Client: The target is a response regulator from Hymenobacter: MPKLSCIILVDDDSTTNYLNHSLLLRLEAADRLLTATNGQHALDLLHQHQPTTAAPDTLILLDVQMPVMDGYSFVETYAQLPASRHSIIVVTLTTPLPSHNITRLKQHNVAGFVHKPLTTEKVHQLLKTYFSHLEPDC

The starting antibody Fv, with each chain numbered sequentially: VH: EVQLVESGGGLVQPGGSLRLSCAASGFTISLLLMHWVRQAPGKGLEWVASIDAYDGNTYYADSVKGRFTISADTSKNTAYLQMNSLRAEDTAVYYCARELVHGLDYWGQGTLVTVSS VL: DIQMTQSPSSLSASVGDRVTITCRASQRVDENSFVAWYQQKPGKAPKLLIYSTSYLQSGVPSRFSGSRSGTDFTLTISSLQPEDFATYYCQQDDDGYIVTFGQGTKVEIK

Here is the predicted structure of the unmutated complex.
Amino acid sequence: MPKLSCIILVDDDSTTNYLNHSLLLRLEAADRLLTATNGQHALDLLHQHQPTTAAPDTLILLDVQMPVMDGYSFVETYAQLPASRHSIIVVTLTTPLPSHNITRLKQHNVAGFVHKPLTTEKVHQLLKTYFSHLEPDC
Amino acid sequence: EVQLVESGGGLVQPGGSLRLSCAASGFTISLLLMHWVRQAPGKGLEWVASIDAYDGNTYYADSVKGRFTISADTSKNTAYLQMNSLRAEDTAVYYCARELVHGLDYWGQGTLVTVSS
Amino acid sequence: DIQMTQSPSSLSASVGDRVTITCRASQRVDENSFVAWYQQKPGKAPKLLIYSTSYLQSGVPSRFSGSRSGTDFTLTISSLQPEDFATYYCQQDDDGYIVTFGQGTKVEIK
């Protein structure tokens, strides 16, 4: 499984952030694990993080089903920044989204969707699917 | 290692049917979009169908609507193209491909479908 | 229903030349319209070069680049190499699901 430069968890629920951070730490999924509780906090953290490669090396796990539409605003804002080319955004869901919301997110380069809770299996599937370019050729 | 392997191509008479399979490995098909794209001998690329295996939504080119059905079996990590009422103009190499972010980043090697009397 | 008109249909160039290939969308597109570029060699599946209009696919040489001006999308090869002999296709997706390919451009190396 590839090890990423950075994983950023974006969720307004501090318990969810804690549990996901603990899981990703145990899995040694990335060199840096960051948590944000809203879209602006996530933007600030991403501004401070310098990419190590030209290819995507950062995973953003984003909850858009927060009480405020802050996650959609984050995606729309970040997609316009040059730094976004180094990140893969995966939206975490508790319940399915309407089709027009899925279309809106994909129009701003959201790669995919995963249902909560995160598990070892789901993390492995995400890394294997979206970051296969970071695995060494055999 | 990401791989897509198409199978099920062959020679079929007009009006016949074939089912193509696209076995995926190295990734989970429900995390992205799967496409079928065909190329007639000596011609360009033509998109045929798409499926989002996450929610089951499907999309088709006008040239195949009502005749072809794209589907996926996430437990087998495999996409399918059921082709019915085949015509001579459906003769092509059929590729499956995955789409991650506005681009088809991995393609199979293709399977030839020949529709001929 | 966006149609992509690709030009030229073929070209010949020498090693080291700068080559440009253009795709034009048939109607006005918004800022969220994206184009991908593919290279295809005879008997092989297409290979992705550029995704989301300007992003270089992993493992693709940096001499390839993509750009956009209005409804025109451009693939540029800054210094043509012998291995760049191939046919090139542009592709747009409508809302990420419906896909349209250009007609192709054959690049021949002198």
């Amino acid at each position: 499984m590839p090890k990423l430069s950075c994983i950023i968890l974006v969720d307004d629920d501090s318990t969810t952030n804690y549990l996901n951070h603990s899981l990703l730490l145990r899995l040694e999924a990335a060199d840096r694990l960051l948590t944000a509780t809203n879209g602006q906090h996530a933007l600030d953290l991403l501004h401070q993080h310098q990419p190590t490669t030209a290819a995507p090396d950062t995973l953003i796990l984003l909850d858009v089903q927060m009480p405020v539409m802050d996650g959609y605003s984050f995606v729309e804002t970040y997609a316009q920044l040059p730094a976004s080319r180094h990140s893969i955004i995966v939206v975490t869901l508790t319940t399915p989204l309407p089709s027009h919301n899925i279309t809106r997110l994909k129009q701003h380069n959201v790669a995919g969707f995963v249902h909560k809770p995160l598990t070892t299996e789901k993390v492995h599937q995400l890394l294997k699917t979206y970051f296969s370019h970071l695995e060494p050729d055999c | 290692e990401v791989q897509l392997v198409e199978s099920g191509g062959g020679l079929v008479q007009p009006g016949g049917s074939l089912r193509l399979s696209c076995a995926a490995s190295g990734f989970t098909i429900s995390l992205l979009l799967m496409h079928w794209v065909r190329q007639a001998p000596g011609k360009g690329l033509e998109w045929v169908a798409s499926i989002d295996a996450y929610d089951g939504n499907t999309y088709y080119a006008d040239s195949v609507k009502g005749r072809f059905t794209i589907s996926a079996d996430t437990s087998k990590n495999t996409a399918y193209l059921q082709m019915n009422s085949l015509r001579a103009e459906d003769t092509a190499v059929y590729y499956c491909a995955r789409e991650l972010v506005h681009g088809l980043d991995y393609w199979g090697q293709g399977t030839l479908v020949t529709v001929s009397s | 229903d966006i149609q992509m008109t690709q030009s030229p249909s073929s070209l010949s160039a020498s090693v080291g030349d700068r080559v440009t290939i253009t795709c034009r969308a048939s109607q006005r597109v918004d800022e969220n319209s994206f184009v991908a570029w593919y290279q295809q060699k005879p008997g092989k599946a297409p290979k992705l070069l550029i995704y989301s209009t300007s992003y270089l696919q992993s493992g693709v040489p940096s001499r390839f680049s993509g750009s956009r001006s209005g409804t025109d999308f451009t693939l540029t090869i800054s210094s043509l190499q012998p291995e760049d002999f191939a046919t090139y296709y542009c592709q747009q997706d409508d809302d990420g699901y419906i896909v349209t390919f250009g007609q192709g451009t054959k690049v021949e190396i002198k």

Consultant: All structures and outcomes here are computed predictions, and no binding has been measured.

Client: The first step combines heavy Thr28→Met, heavy Val101→His and light Asp95→Thr. How does it fare?

Consultant: It ranks far worse than the start, with no reliable placement on the target. Originally, heavy Thr28 rests against target Gln125 and hydrogen-bonds through its backbone to Thr129. Heavy Val101 meets target Asn109 and Ala111, while light Asp95 touches target Thr103 and hydrogen-bonds to Gln107. No single replacement can be blamed.

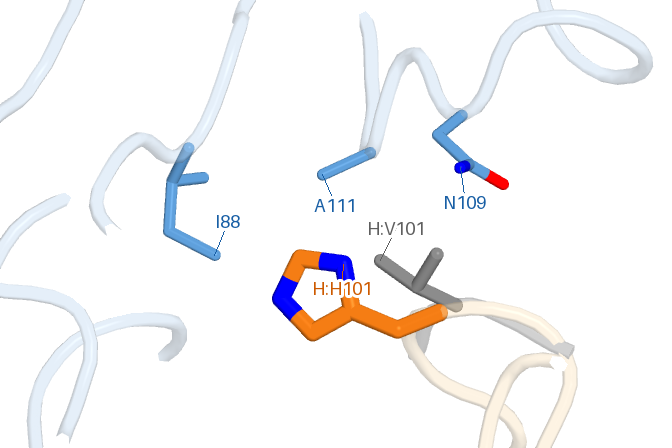
Heavy Val101→His, overlaid on the earlier pose near target Ile88, Asn109 and Ala111, with the old side chain gray, the new orange and target residues blue. Dashes in these pictures mark polar contacts in a single prediction; the text counts only contacts that most of the models share.

Client: What about heavy Thr28→Ser alone?

Consultant: Predicted binding is much weaker, again without a dependable pose. Serine keeps the hydroxyl but lacks threonine's methyl, which may help seat this CDR-H1 residue beside target Gln125. The backbone bond should remain possible, so the contacts hardly explain so large a drop.

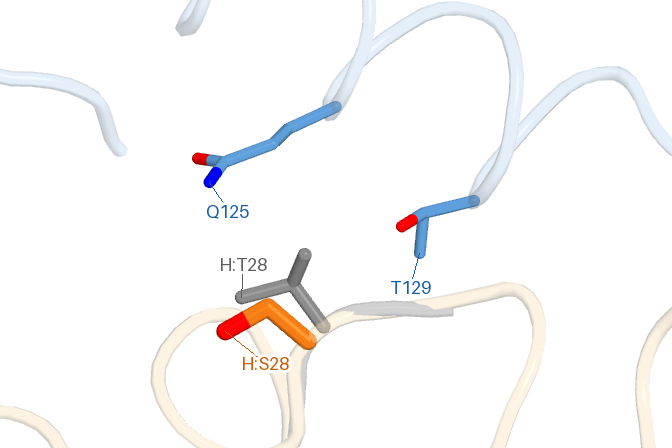
Heavy Thr28→Ser, overlaid on the earlier pose beside target Gln125 and Thr129.

Client: And light Phe34→Leu, in CDR-L1?

Consultant: That is computed to be favorable and becomes the best design so far. The phenylalanine only grazes target Gln107 and Asn109, and leucine makes no lasting contact. Elsewhere, heavy Asp52 gains a salt bridge to target Lys106, while hydrogen bonds from heavy His102 to that lysine's backbone and from light Tyr55 to target Ser84 disappear. The benefit seems indirect.

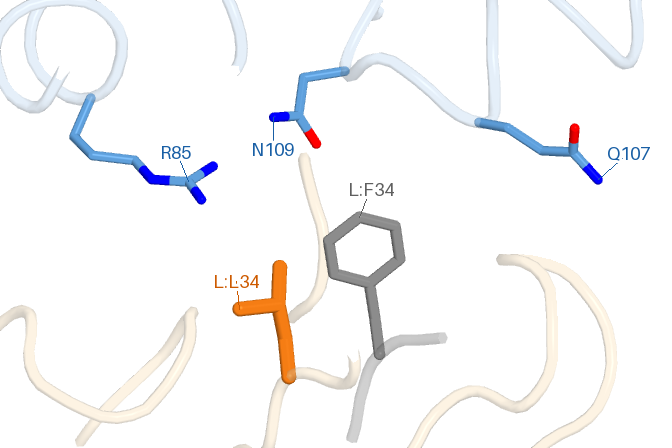
Light Phe34→Leu, with target Arg85, Gln107 and Asn109.

Client: Building on that, what does heavy Leu31→Ile do?

Consultant: It is far inferior by the score, and no trustworthy pose emerges. The leucine nestles among target Gln125, Leu126, Thr129 and Tyr130, with a backbone hydrogen bond to Tyr130. Isoleucine is similarly hydrophobic but branches nearer the backbone, so this site probably selects for shape.

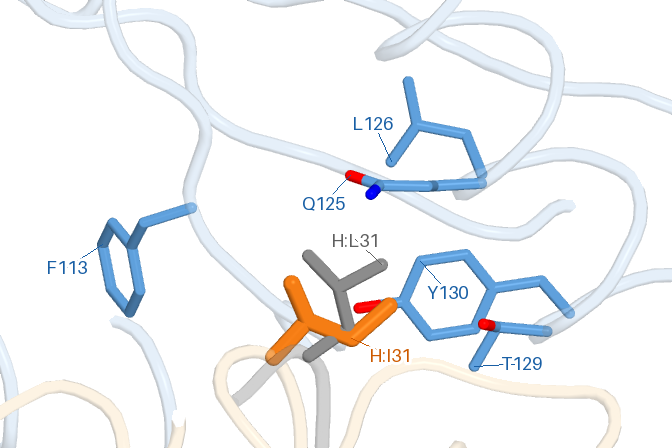
Heavy Leu31→Ile, overlaid on the earlier pose among target Phe113, Gln125, Leu126, Thr129 and Tyr130.

Client: How about heavy Tyr54→Phe with heavy Val101→Gln?

Consultant: The pair ranks better, and both carry forward. In CDR-H2, the tyrosine lies against target Leu93, Phe113 and His115, hydrogen-bonding to the histidine. Phenylalanine gives up that bond but keeps the packing and adds Ile102, plausibly suiting this largely nonpolar patch. In CDR-H3, glutamine settles against target Ile88, which valine only brushes, and heavy Thr28 regains contact with target Gln125. The credit cannot be divided.

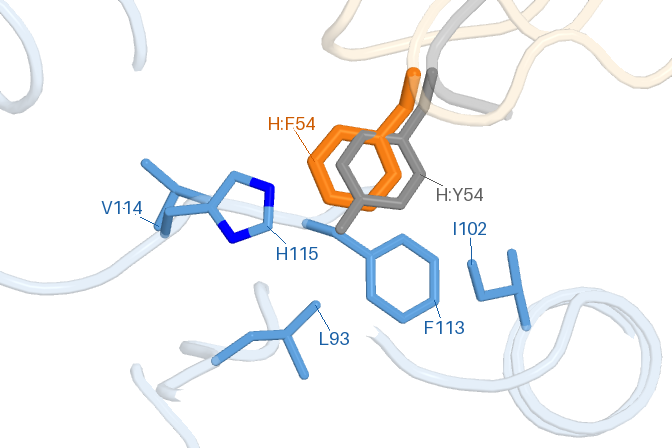
Heavy Tyr54→Phe, with target Leu93, Ile102, Phe113, Val114 and His115.

Client: What happens with heavy Gly103→Tyr, light Leu34→Tyr and light Ser54→Asp?

Consultant: Predicted binding is stronger, making this the best design so far. In CDR-L2, light Asp54 forms a salt bridge with target Arg85, where serine has no steady partner. Positions 103 and 34 make no persistent target contact before or after. Heavy Gln101 trades target Ile88 for Ala111 and a hydrogen bond to the Asn109 backbone, heavy His102 also bonds to Asn109, and heavy Thr28 slips off target Gln125. Charge pairing is an appealing explanation, but the tyrosines may contribute by shaping the loops.

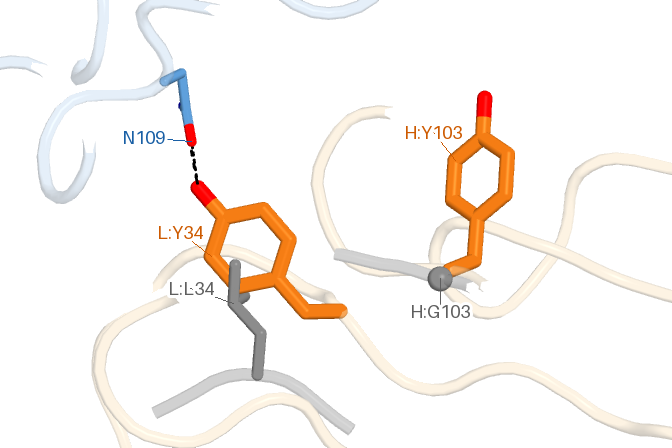
Light Leu34→Tyr and heavy Gly103→Tyr, with target Asn109.

Client: Suppose the step is heavy Leu33→Ala, heavy Glu99→Gly and light Tyr55→Ser?

Consultant: It is computed to be unfavorable and is not kept. The light Tyr55 ring covers target Ala54, Arg85 and His86, whereas serine just skims Arg85. Heavy position 33 loses a faint touch on target Lys106, and heavy 99 has no steady contact either way. Light Tyr34 gains target Asn109, but light Tyr97 leaves Thr103. Any of these trimmed side chains could matter.

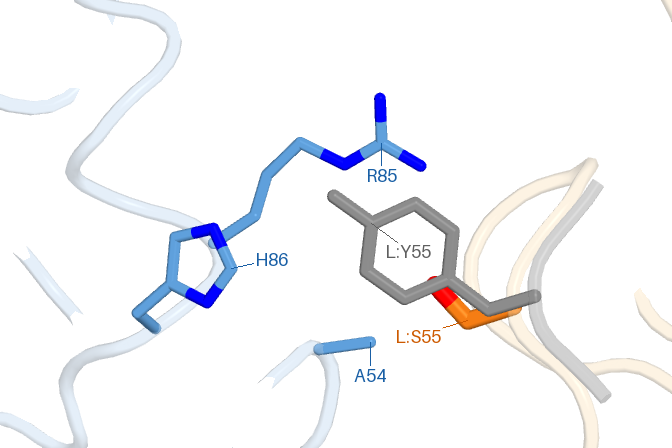
Light Tyr55→Ser, with target Ala54, Arg85 and His86.

Client: What of heavy Leu32→Phe?

Consultant: The design ranks far worse and cannot be placed with confidence. This CDR-H1 leucine sits against target Thr129, and a larger, rigid ring may crowd either that helix or its own loop.

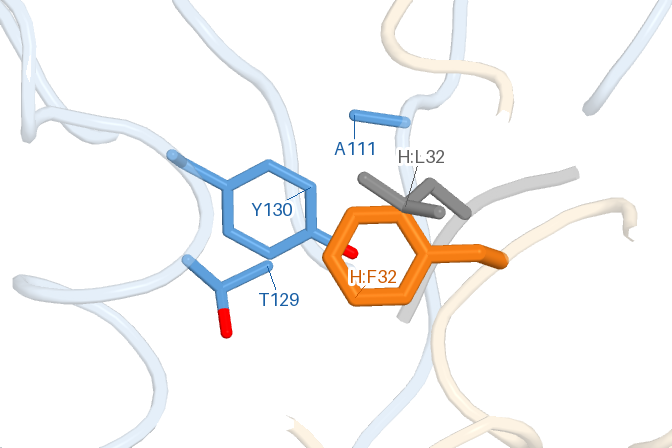
Heavy Leu32→Phe, overlaid on the earlier pose near target Ala111, Thr129 and Tyr130.

Client: And light Tyr51→Arg together with light Tyr55→Asn?

Consultant: Predicted binding is essentially unchanged, so the best design so far stands. Framework Tyr51 lightly brushes target Ala54, Ala55 and Pro56, while arginine leans firmly on Pro56. Asn55 keeps only glancing contact with target Ala54 and Arg85. The salt bridge from heavy Asp52 to target Lys106 goes, as does the backbone bond from light Ser52 to target Arg85. Arginine may compensate, but the contacts do not clearly explain the tie.

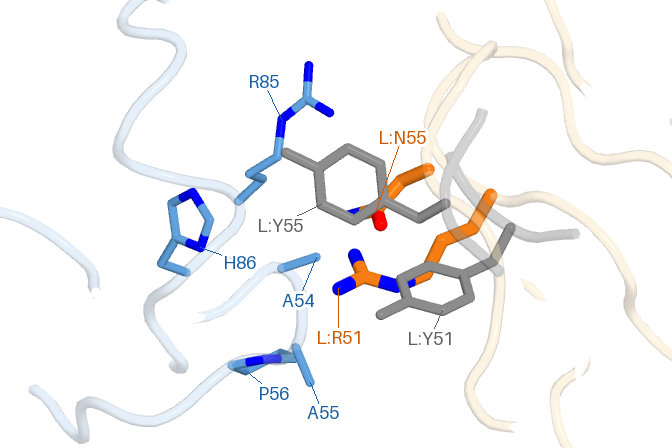
Light Tyr55→Asn and light Tyr51→Arg, with target Ala54, Ala55, Pro56, Arg85 and His86.

Client: How do heavy Thr28→Asp and light Tyr55→Pro compare?

Consultant: Together they are inferior by the score. Aspartate preserves the backbone bond to target Thr129 and adds contact with Gln125, so threonine is not indispensable for a pose here. Proline retains only a trace of the tyrosine's contact, at target Arg85, and may distort CDR-L2. It is the likelier culprit, though untested alone.

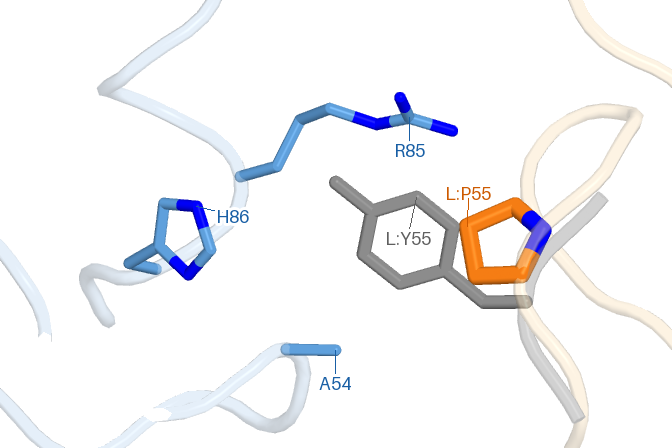
Light Tyr55→Pro, with target Ala54, Arg85 and His86.

Client: What comes of heavy Asp52→Glu with heavy Phe54→Ile?

Consultant: This is computed to be strongly unfavorable. Glutamate keeps the charge, yet the salt bridge to target Lys106 gives way to marginal contact with Lys106 and Phe113. Isoleucine holds target Phe113 but loses Leu93, Ile102 and His115. Acid length and ring breadth may both matter, since each replacement weakens its own contacts.

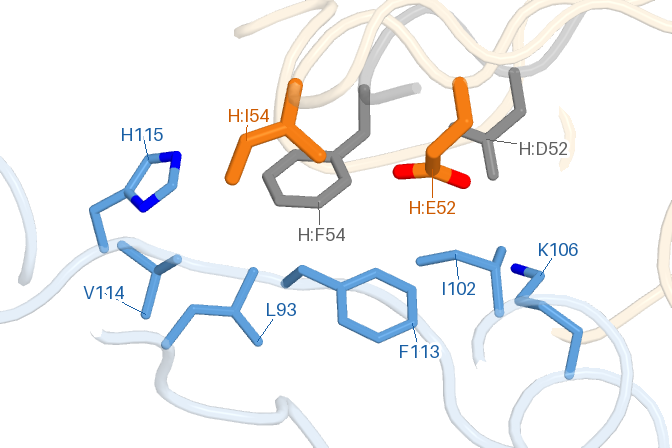
Heavy Phe54→Ile and heavy Asp52→Glu, with target Leu93, Ile102, Lys106, Phe113, Val114 and His115.

Client: And heavy Leu31→Arg plus light Tyr55→Asp?

Consultant: Predicted binding is far weaker, with no credible pose. Arginine would bring a long, charged chain into leucine's niche by target Leu126 and Tyr130, while aspartate removes the ring lying over target Ala54, Arg85 and His86. The isoleucine result makes heavy position 31 the main suspect.

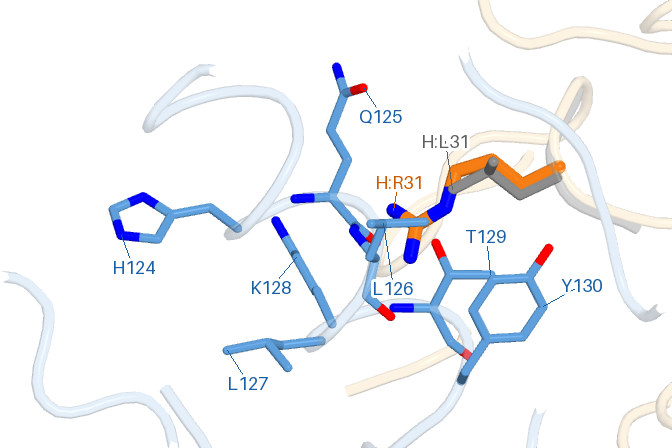
Heavy Leu31→Arg, overlaid on the earlier pose beside target His124 through Tyr130.

Client: What does heavy Glu99→Gly do by itself?

Consultant: It ranks worse. Neither residue steadily touches the target, and the drop comes despite heavy Asn57 gaining a hydrogen bond to target Thr103 and light Tyr55 gaining contact with target Ala55 and a bond to the Ala54 backbone. The contacts do not explain it, but glycine may loosen CDR-H3. This could also account for some of the earlier loss involving Gly99.

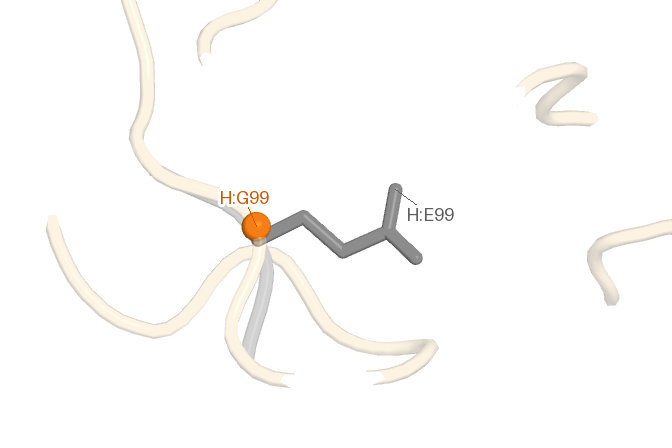
Heavy Glu99→Gly, with no target residue close enough to draw.

Client: How about heavy Gln101→Gly and light Tyr51→Leu?

Consultant: That pair is far inferior by the score and yields no convincing pose. Glycine removes the side chain that reaches target Ala111 and the Asn109 backbone, while leucine replaces a ring only loosely touching target Ala54, Ala55 and Pro56. The glutamine seems the greater loss, but neither replacement is isolated.

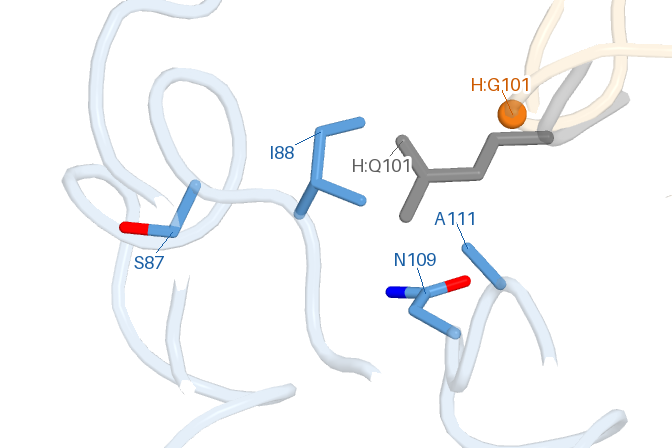
Heavy Gln101→Gly, overlaid on the earlier pose near target Ser87, Ile88, Asn109 and Ala111.

Client: Which design is best overall?

Consultant: The one carrying heavy Tyr54→Phe, Val101→Gln and Gly103→Tyr, with light Ser54→Asp and Phe34→Tyr, reached by way of leucine. It ranks far better than the start, and its predicted interface is moderately confident.

Its sequence is: VH: EVQLVESGGGLVQPGGSLRLSCAASGFTISLLLMHWVRQAPGKGLEWVASIDAFDGNTYYADSVKGRFTISADTSKNTAYLQMNSLRAEDTAVYYCARELQHYLDYWGQGTLVTVSS VL: DIQMTQSPSSLSASVGDRVTITCRASQRVDENSYVAWYQQKPGKAPKLLIYSTDYLQSGVPSRFSGSRSGTDFTLTISSLQPEDFATYYCQQDDDGYIVTFGQGTKVEIK

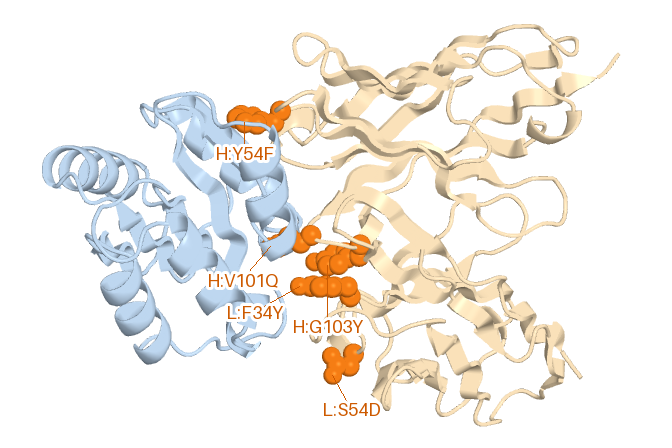
The final complex, with the target pale blue, the binder pale orange and side chains differing from the start as orange spheres.

Client: What does this target want from a binder?

Consultant: The predictions favor leucines at heavy 31 and 32 against the target helix around Thr129 and Tyr130, with threonine at heavy 28. Heavy Phe27, Arg98 and Leu100 also engage that helix. They favor an aromatic ring at heavy 54 over target Leu93, Ile102, Phe113 and His115, and hydrogen-bonding side chains at heavy 101 and 102 facing target Asn109. Aspartates at heavy 52 and light 54 complement target Lys106 and Arg85, though several of these preferences rest on combined replacements. Light Tyr55 supplies packing near Arg85 but appears replaceable in some company.

The predictions argue against even conservative replacements in CDR-H1, such as Ser28, Ile31 or Phe32, and against glycine at heavy 99 and possibly 101. They also disfavor lengthening heavy Asp52 while removing the ring at heavy 54.